# Designing an antibody against a DUF3244 domain-containing protein

Target, a DUF3244 domain-containing protein from Chitinophagaceae: MIPQAMLKITEKVKDDILEIVFSDKQLVTKSYSILCEKGSEIMKGKIAGFTQRTCLYIGELKKGKYQFQMDEHTTTTFEII

Starting antibody Fv, with heavy (HC) and light (LC) chains each numbered sequentially: VH: QVQLVQSGAEVKKPGSSVKVSCKASGGKFRYYTISWVRQAPGQGLEWMGWINIYFDKTNYAQKFQGRVIITADESSNTAYMELNSLKSEDTAVYYCAKHIETKVFDEDGGWMTGLDIWGQGTMVTVSS VL: DIVLTQTPLSLPVSLGDQASISCRSSQSLLADDGDTYLHWYLQKPGQSPKLLIYKASNRASGVPDRFSGSGSGTDFTLKISRVEAEDLGVYFCSQGVKNGRITFGAGTKLELK

The predicted pose of the binder on its target:
Amino acid sequence: MIPQAMLKITEKVKDDILEIVFSDKQLVTKSYSILCEKGSEIMKGKIAGFTQRTCLYIGELKKGKYQFQMDEHTTTTFEII
Amino acid sequence: QVQLVQSGAEVKKPGSSVKVSCKASGGKFRYYTISWVRQAPGQGLEWMGWINIYFDKTNYAQKFQGRVIITADESSNTAYMELNSLKSEDTAVYYCAKHIETKVFDEDGGWMTGLDIWGQGTMVTVSS
Amino acid sequence: DIVLTQTPLSLPVSLGDQASISCRSSQSLLADDGDTYLHWYLQKPGQSPKLLIYKASNRASGVPDRFSGSGSGTDFTLKISRVEAEDLGVYFCSQGVKNGRITFGAGTKLELK
């Protein structure tokens, strides 16, 4: 059972920034994906290790619901309002 | 269309301070990281420090730590560089420049991209 | 601090020549994201520096394709396939590979023979 509190993200984004806060400061560099509601990958990249707070600029994405995916076991939904 | 426009030339006495402004237009200033780089006459480029506007965080070159203060004002889209305790060797052209924006940025600054937009430079002359 | 050593410091050319400028780093400039944080600038006389190449090999907007950057790890090269009068000036390499720190090379002056 993997703990659910490994990261927290902004659930409702009002400004162009998705903020990601990690509970564990000893992270290695990891890949992320953002999926649209239909499941297609629309954004991807890398997040550096040894950081607690990382921001993603998402100002080019339209309002709606999305999934944030980091590694194969972490999927969290968010909404751009 | 992004532009950086700096304040005008200054003549200063040793021991005084100078504050150079850098006004941005044509983009989203909130998401910029602005570096300050100086160039003494006939010399190369010397990085002084940067400010990340979103995090309101600075990083200073060791040589200038304790003498330089870099700030920003989001309401006026303006970054500032203040250099204290001026000496004759501080005579230089001072540039502000914007780093290429990245989609991922962290609080610590991480990896620094190239400087894609430069101000016109501000000549600061320190003479007795 | 990461030291960047440029060679040569002065490069006399004739228009139409091929030119090659070297930048050597005291440490690897390869970051954990797989990108190499080495950048090239041109400063023409009386002007602000302008970005030519970022992340070792990517041309900035509006930079002609006669400019190319190459190299990896610690050894980097900027090449100009056919020098034009507008290419004259001082070329600087810079790095930003870690800890938010930036350094510049001393510069290479490209000038007419």
């Amino acid at each position: 059972m993997i703990p659910q509190a490994m990261l927290k993200i902004t659930e409702k984004v009002k400004d162009d920034i998705l903020e990601i806060v990690f509970s564990d400061k000893q992270l290695v560099t990891k890949s992320y994906s953002i999926l649209c509601e239909k499941g297609s990958e629309i954004m991807k990249g890398k997040i550096a290790g040894f950081t607690q707070r990382t921001c993603l600029y998402i100002g080019e994405l339209k309002k709606g619901k999305y999934q944030f995916q980091m590694d194969e076991h972490t999927t969290t939904t968010f909404e751009i309002i | 269309q992004v532009q950086l426009v700096q304040s005008g030339a200054e003549v200063k006495k040793p021991g005084s301070s100078v504050k150079v402004s850098c006004k941005a237009s044509g983009g989203k200033f909130r998401y910029y990281t602005i570096s300050w780089v100086r160039q003494a006459p006939g010399q190369g480029l010397e990085w002084m420090g940067w400010i990340n506007i979103y995090f309101d965080k600075t990083n200073y070159a060791q040589k200038f730590q304790g003498r330089v203060i870099i700030t920003a004002d989001e309401s006026s889209n303006t970054a500032y560089m203040e250099l204290n305790s001026l000496k004759s060797e501080d005579t230089a052209v001072y540039y502000c420049a914007k780093h290429i924006e990245t989609k991922v940025f962290d609080e610590d600054g991480g990896w620094m991209t190239g400087l894609d937009i430069w101000g016109q430079g501000t000549m600061v002359t320190v003479s007795s | 601090d990461i030291v960047l050593t440029q060679t040569p410091l002065s490069l006399p050319v004739s228009l139409g020549d091929q030119a090659s400028i070297s930048c050597r780093s005291s440490q690897s400039l390869l970051a954990d994201d797989g990108d190499t944080y080495l950048h090239w600038y041109l400063q023409k006389p009386g002007q602000s520096p302008k970005l030519l190449i970022y992340k070792a090999s990517n041309r900035a907007s509006g930079v002609p394709d006669r400019f190319s950057g190459s190299g990896s790890g610690t050894d980097f090269t900027l090449k100009i396939s056919r020098v034009e009068a507008e290419d004259l000036g001082v070329y600087f390499c810079s790095q930003g590979v870690k800890n938010g720190r930036i350094t510049f090379g001393a510069g290479t002056k490209l000038e007419l023979k």

All structures and outcomes here are computed predictions, not measurements, and real binding may differ.

## 1. HC position 28

Q: Is a colleague right to expect that swapping HC lysine 28 to proline weakens binding?

A: No, predicted binding is comparable. Proline gives up a CDR-H1 salt bridge to target Asp16, while HC Asp106 and Trp111 gain contacts elsewhere. The bridge seems dispensable. The starting design remains the incumbent, our best so far.

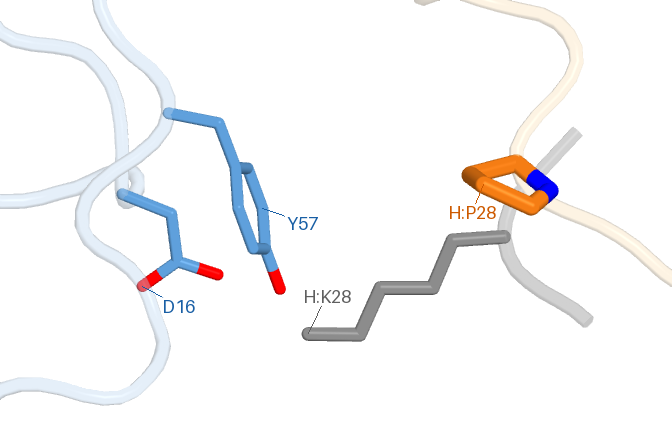
HC lysine 28 (gray) to proline (orange), with target Asp16 and Tyr57 in blue. Each close-up shows one of several predicted models, with close polar atoms joined by dashes; some don't hold up in repeat predictions, and the text doesn't count them.

## 2. HC position 105 and LC position 33

Q: True or false: HC phenylalanine 105 to valine, with LC aspartate 33 to tryptophan, would outperform the incumbent.

A: False, they are predicted to tie. Valine loses target Ile17 but keeps the main-chain hydrogen bond to target Cys55, which needs no ring. The LC contact moves from target Lys46 to Ala48. Neither swap is kept.

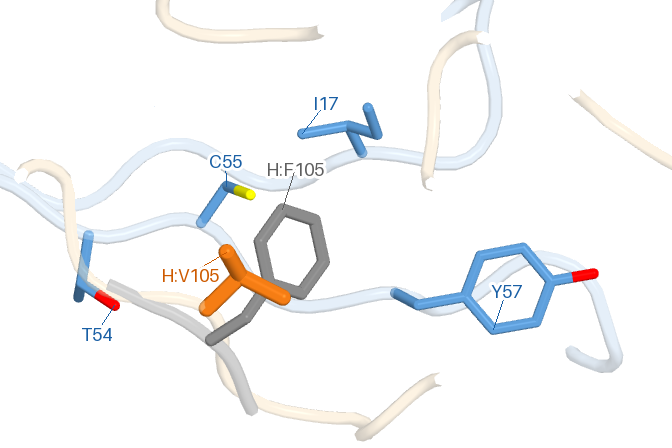
HC phenylalanine 105 to valine, with target Ile17, Thr54, Cys55 and Tyr57.

## 3. HC position 31

Q: Which should bind more tightly, the HC tyrosine 31 to phenylalanine mutant or the incumbent?

A: Neither; the predictions look equivalent. The ring still rests against target Ile17 and Tyr57 and now meets Asp16, suggesting that the hydroxyl adds little.

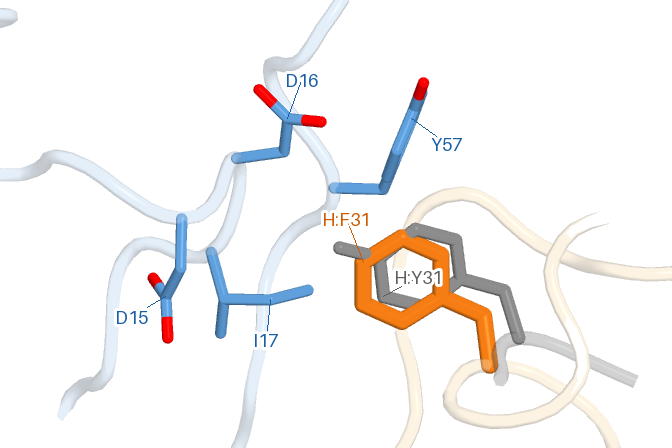
HC tyrosine 31 to phenylalanine, with target Asp16, Ile17 and Tyr57.

## 4. HC position 111 and LC position 33

Q: Is predicted binding better after HC tryptophan 111 to phenylalanine and LC aspartate 33 to glycine?

A: No, it is about the same. The smaller residues only graze their former partners, target Ala48 and Lys46. New contacts, including a hydrogen bond from LC Asp32 to the target Thr29 backbone, may compensate.

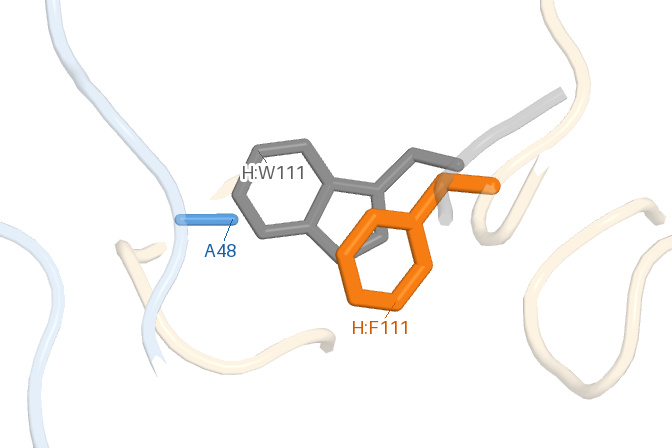
HC tryptophan 111 to phenylalanine, with target Ala48.

## 5. HC position 31

Q: Is HC tyrosine 31 to histidine bad news for binding?

A: No, predicted binding is far better, and this mutant becomes the incumbent. Histidine keeps the contacts with target Ile17 and Tyr57. HC Arg30 now meets target Ile17, HC Tyr54 meets target Glu19, and HC Asn52 hydrogen-bonds to target Tyr57, although HC Phe105 loses some packing. Perhaps a ring smaller than tyrosine's or phenylalanine's lets the neighbouring loops settle better.

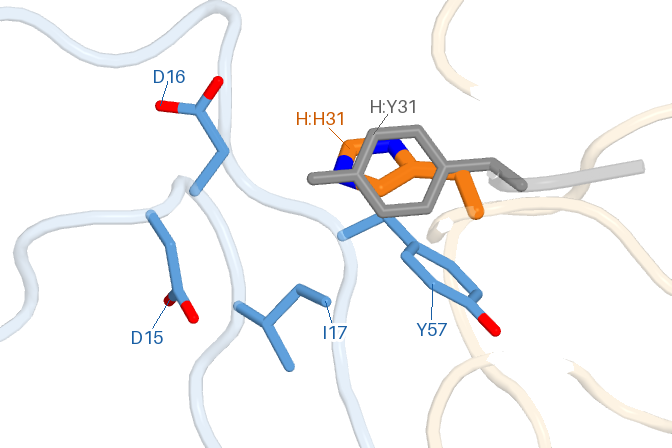
HC tyrosine 31 to histidine, with target Asp15, Ile17 and Tyr57.

## 6. HC position 105

Q: A colleague expects HC phenylalanine 105 to tryptophan to weaken binding. Do the predictions agree?

A: Yes, by a large margin. The bigger ring adds packing against target Ile17 and Cys55, but HC Arg30, Asn52 and Phe55 lose contacts with target Ile17, Tyr57 and Glu19, respectively. In this background, the local gain may come at their expense.

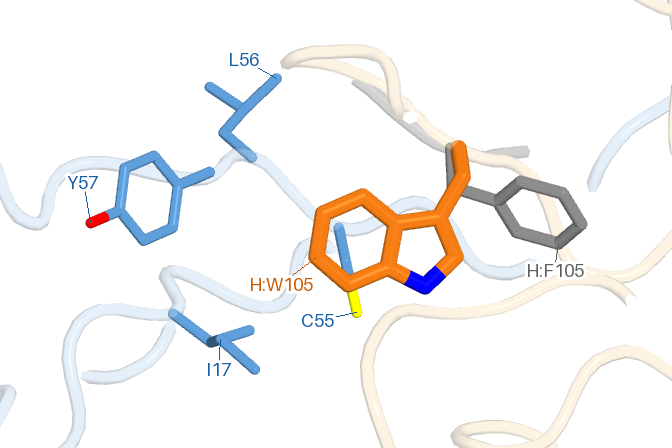
HC phenylalanine 105 to tryptophan, with target Ile17, Cys55 and Tyr57.

## 7. HC position 107

Q: True or false: HC glutamate 107 to tyrosine would beat the incumbent.

A: False, the computed result is a tie. The salt bridge to target Arg53 and a hydrogen bond to target Thr51 disappear, but packing and backbone pairing with that arginine survive. The charge appears optional.

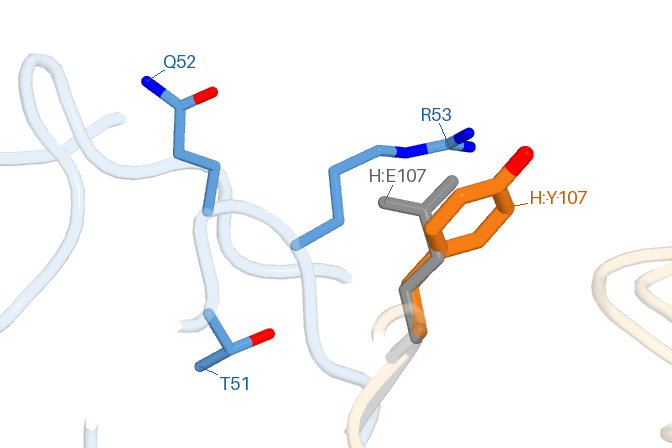
HC glutamate 107 to tyrosine, with target Thr51, Gln52 and Arg53.

## 8. HC position 103

Q: Compare the HC lysine 103 to tryptophan mutant with the incumbent: which has the tighter predicted binding?

A: The incumbent, by far. Lysine lies against target Met43, pairs its backbone with target Tyr57 and forms a salt bridge with target Glu60. Tryptophan merely brushes that tyrosine, suggesting the site suits a slender, positive side chain.

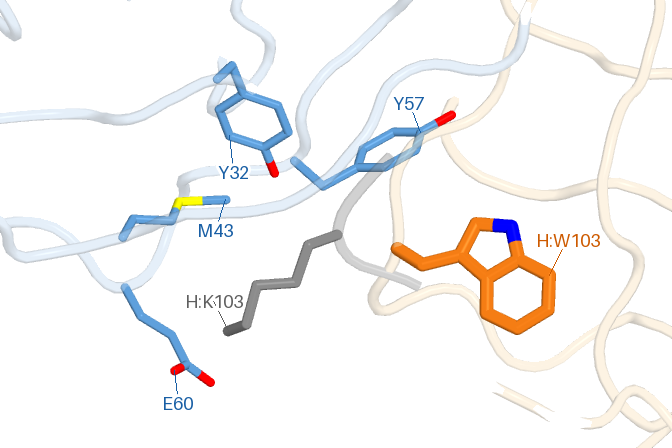
HC lysine 103 to tryptophan, with target Met43, Tyr57 and Glu60.

## 9. HC positions 105 and 107

Q: Is binding better after HC phenylalanine 105 to tryptophan plus HC glutamate 107 to tyrosine, or not?

A: It is predicted to be worse. Tryptophan again adds packing while HC Arg30, Asn52 and Phe55 lose contacts, and tyrosine gives up the salt bridge to target Arg53.

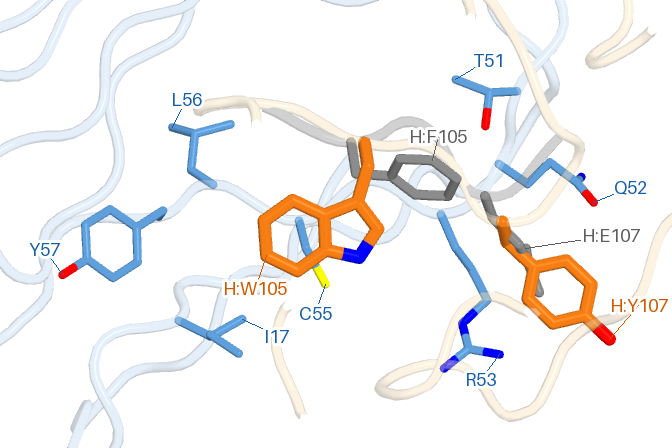
HC phenylalanine 105 to tryptophan and glutamate 107 to tyrosine, with target Ile17, Arg53 and Cys55.

## 10. HC position 108

Q: Might HC aspartate 108 to leucine be bad news?

A: Yes, predicted binding is worse. Aspartate only skirts target Lys25, Phe50, Thr51 and Gln52, and leucine retains just the faint Phe50 contact. Hydrogen bonds from HC Asn52 and Asp106 to the target also vanish, so the harm may be indirect.

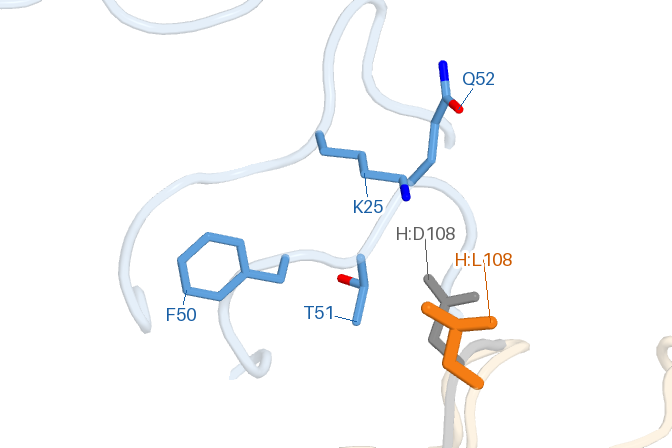
HC aspartate 108 to leucine, with target Lys25, Phe50, Thr51 and Gln52.

## 11. HC position 108

Q: Is it true, as a colleague thinks, that the HC aspartate 108 to alanine mutant binds more poorly?

A: Yes, far more poorly in the prediction. Alanine only grazes target Thr51, and HC Arg30, Asn52 and Phe55 lose contacts. With both large and small nonpolar replacements suffering, aspartate's polarity may help position CDR-H3; its slight contacts alone don't explain the drop.

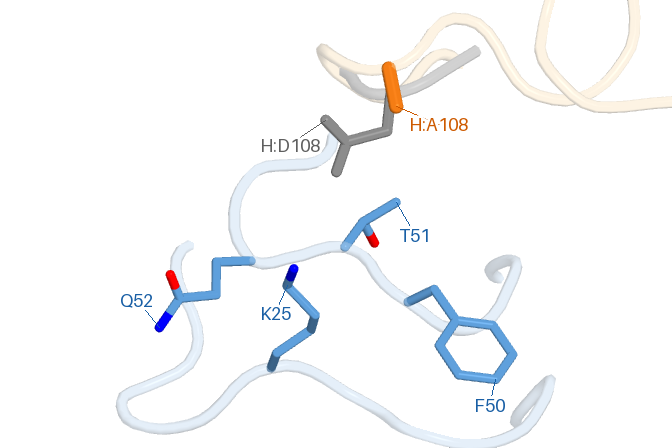
HC aspartate 108 to alanine, with target Lys25, Phe50, Thr51 and Gln52.

## 12. HC positions 107 and 110

Q: True or false: HC glutamate 107 to tyrosine, with HC glycine 110 to asparagine, would outperform the incumbent.

A: True, predicted binding improves, and both swaps are kept. Tyrosine stays against target Arg53 without the salt bridge. Where glycine had no lasting contact, asparagine meets target Ala48, which HC Asp106 releases. HC Asp108 gains a hydrogen bond to target Thr51. Since tyrosine alone ties, asparagine probably matters, by itself or through the pairing.

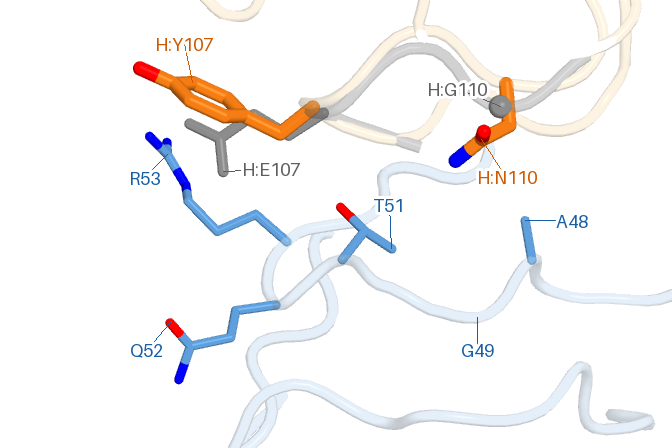
HC glutamate 107 to tyrosine and glycine 110 to asparagine, with target Ala48, Thr51 and Arg53.

## 13. HC position 32

Q: Which binds more tightly, the HC tyrosine 32 to phenylalanine mutant or the incumbent?

A: Neither; modelled binding is equivalent. Neither ring holds a contact with the target, and tyrosine stays.

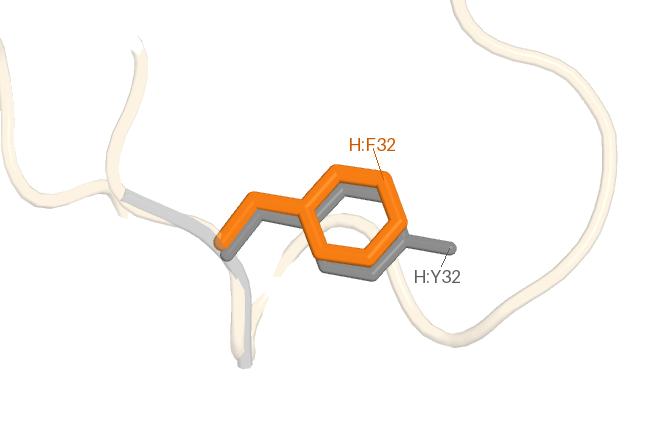
HC tyrosine 32 to phenylalanine, with no target residue close enough to draw.

## 14. HC position 103

Q: On the current incumbent, is binding better after HC lysine 103 to tryptophan?

A: No, it is predicted to be far worse. This time tryptophan keeps the contacts with target Met43 and Tyr57 and touches Glu60, while HC Asp106 and Asp108 lose packing. Lysine has no salt bridge in this incumbent, so a broken bridge cannot explain both losses; bulk may disturb the loop.

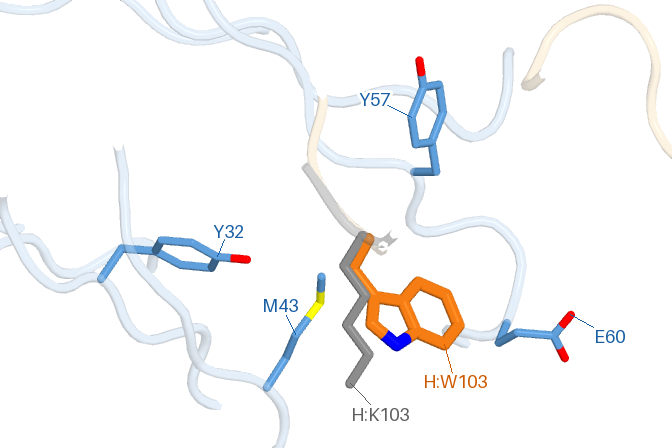
HC lysine 103 to tryptophan, with target Met43, Tyr57 and Glu60.

## 15. HC positions 102 and 105

Q: Is HC threonine 102 to proline, with HC phenylalanine 105 to tryptophan, bad news?

A: No, predicted binding is better, and both swaps join the incumbent. Proline, like threonine, only brushes target Tyr57. Tryptophan extends the packing from target Tyr57 to Ile17, Cys55 and Leu56, and HC His31 gains a hydrogen bond to the target Asp15 backbone. Proline's rigidity may help seat the larger ring, but it is never tested alone, and HC Asn110 is also new since trial 9.

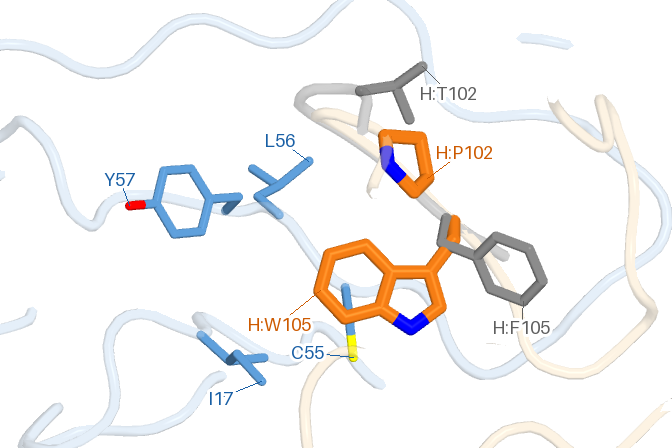
HC threonine 102 to proline and phenylalanine 105 to tryptophan, with target Ile17, Cys55, Leu56 and Tyr57.

## 16. HC positions 106 and 107

Q: A colleague suspects that HC aspartate 106 to asparagine, with HC tyrosine 107 to tryptophan, weakens binding. Would you agree?

A: You should: predicted binding is far worse. The new residues still reach target Thr51, Thr54 and Arg53, but HC Trp105 loses its packing against target Ile17, Cys55 and Leu56. That may explain the drop, though neither swap can be singled out.

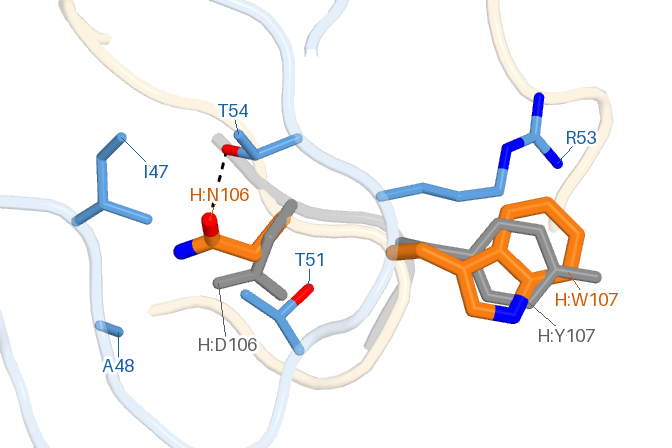
HC aspartate 106 to asparagine and tyrosine 107 to tryptophan, with target Thr51, Arg53 and Thr54.

## What this target wants

The best design is mutant 15, predicted to bind far better than the start. It carries HC His31, Pro102, Trp105, Tyr107 and Asn110.

Final sequence: VH: QVQLVQSGAEVKKPGSSVKVSCKASGGKFRHYTISWVRQAPGQGLEWMGWINIYFDKTNYAQKFQGRVIITADESSNTAYMELNSLKSEDTAVYYCAKHIEPKVWDYDGNWMTGLDIWGQGTMVTVSS VL: DIVLTQTPLSLPVSLGDQASISCRSSQSLLADDGDTYLHWYLQKPGQSPKLLIYKASNRASGVPDRFSGSGSGTDFTLKISRVEAEDLGVYFCSQGVKNGRITFGAGTKLELK

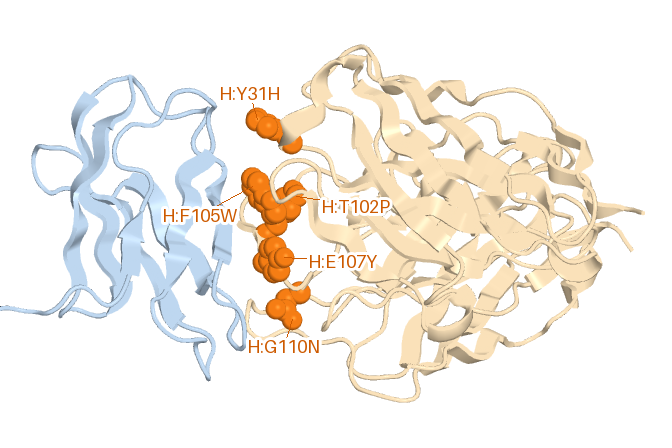
The final complex, with the target pale blue, the binder pale orange and the changed side chains as orange spheres.

The predictions favor a CDR-H3 that pairs with a target strand, the backbones of HC 103, 105 and 107 bonding to target Tyr57, Cys55 and Arg53. They favor lysine at HC 103 near target Glu60, aspartate at HC 108 near target Thr51, and HC Asn110 against target Ala48, in company with HC Tyr107. Tryptophan at HC 105 covers the patch around target Ile17, but is favored only in the design that also has HC Pro102 and Asn110.

Beside that loop, they prefer a small polar ring, histidine, at HC 31, while aromatic HC Tyr54 and Phe55 lie against target Cys55. HC 28, 32 and 111 and LC 33 tolerate the swaps tried. The predictions argue against tryptophan at HC 103, nonpolar residues at HC 108, and HC Asn106 combined with Trp107.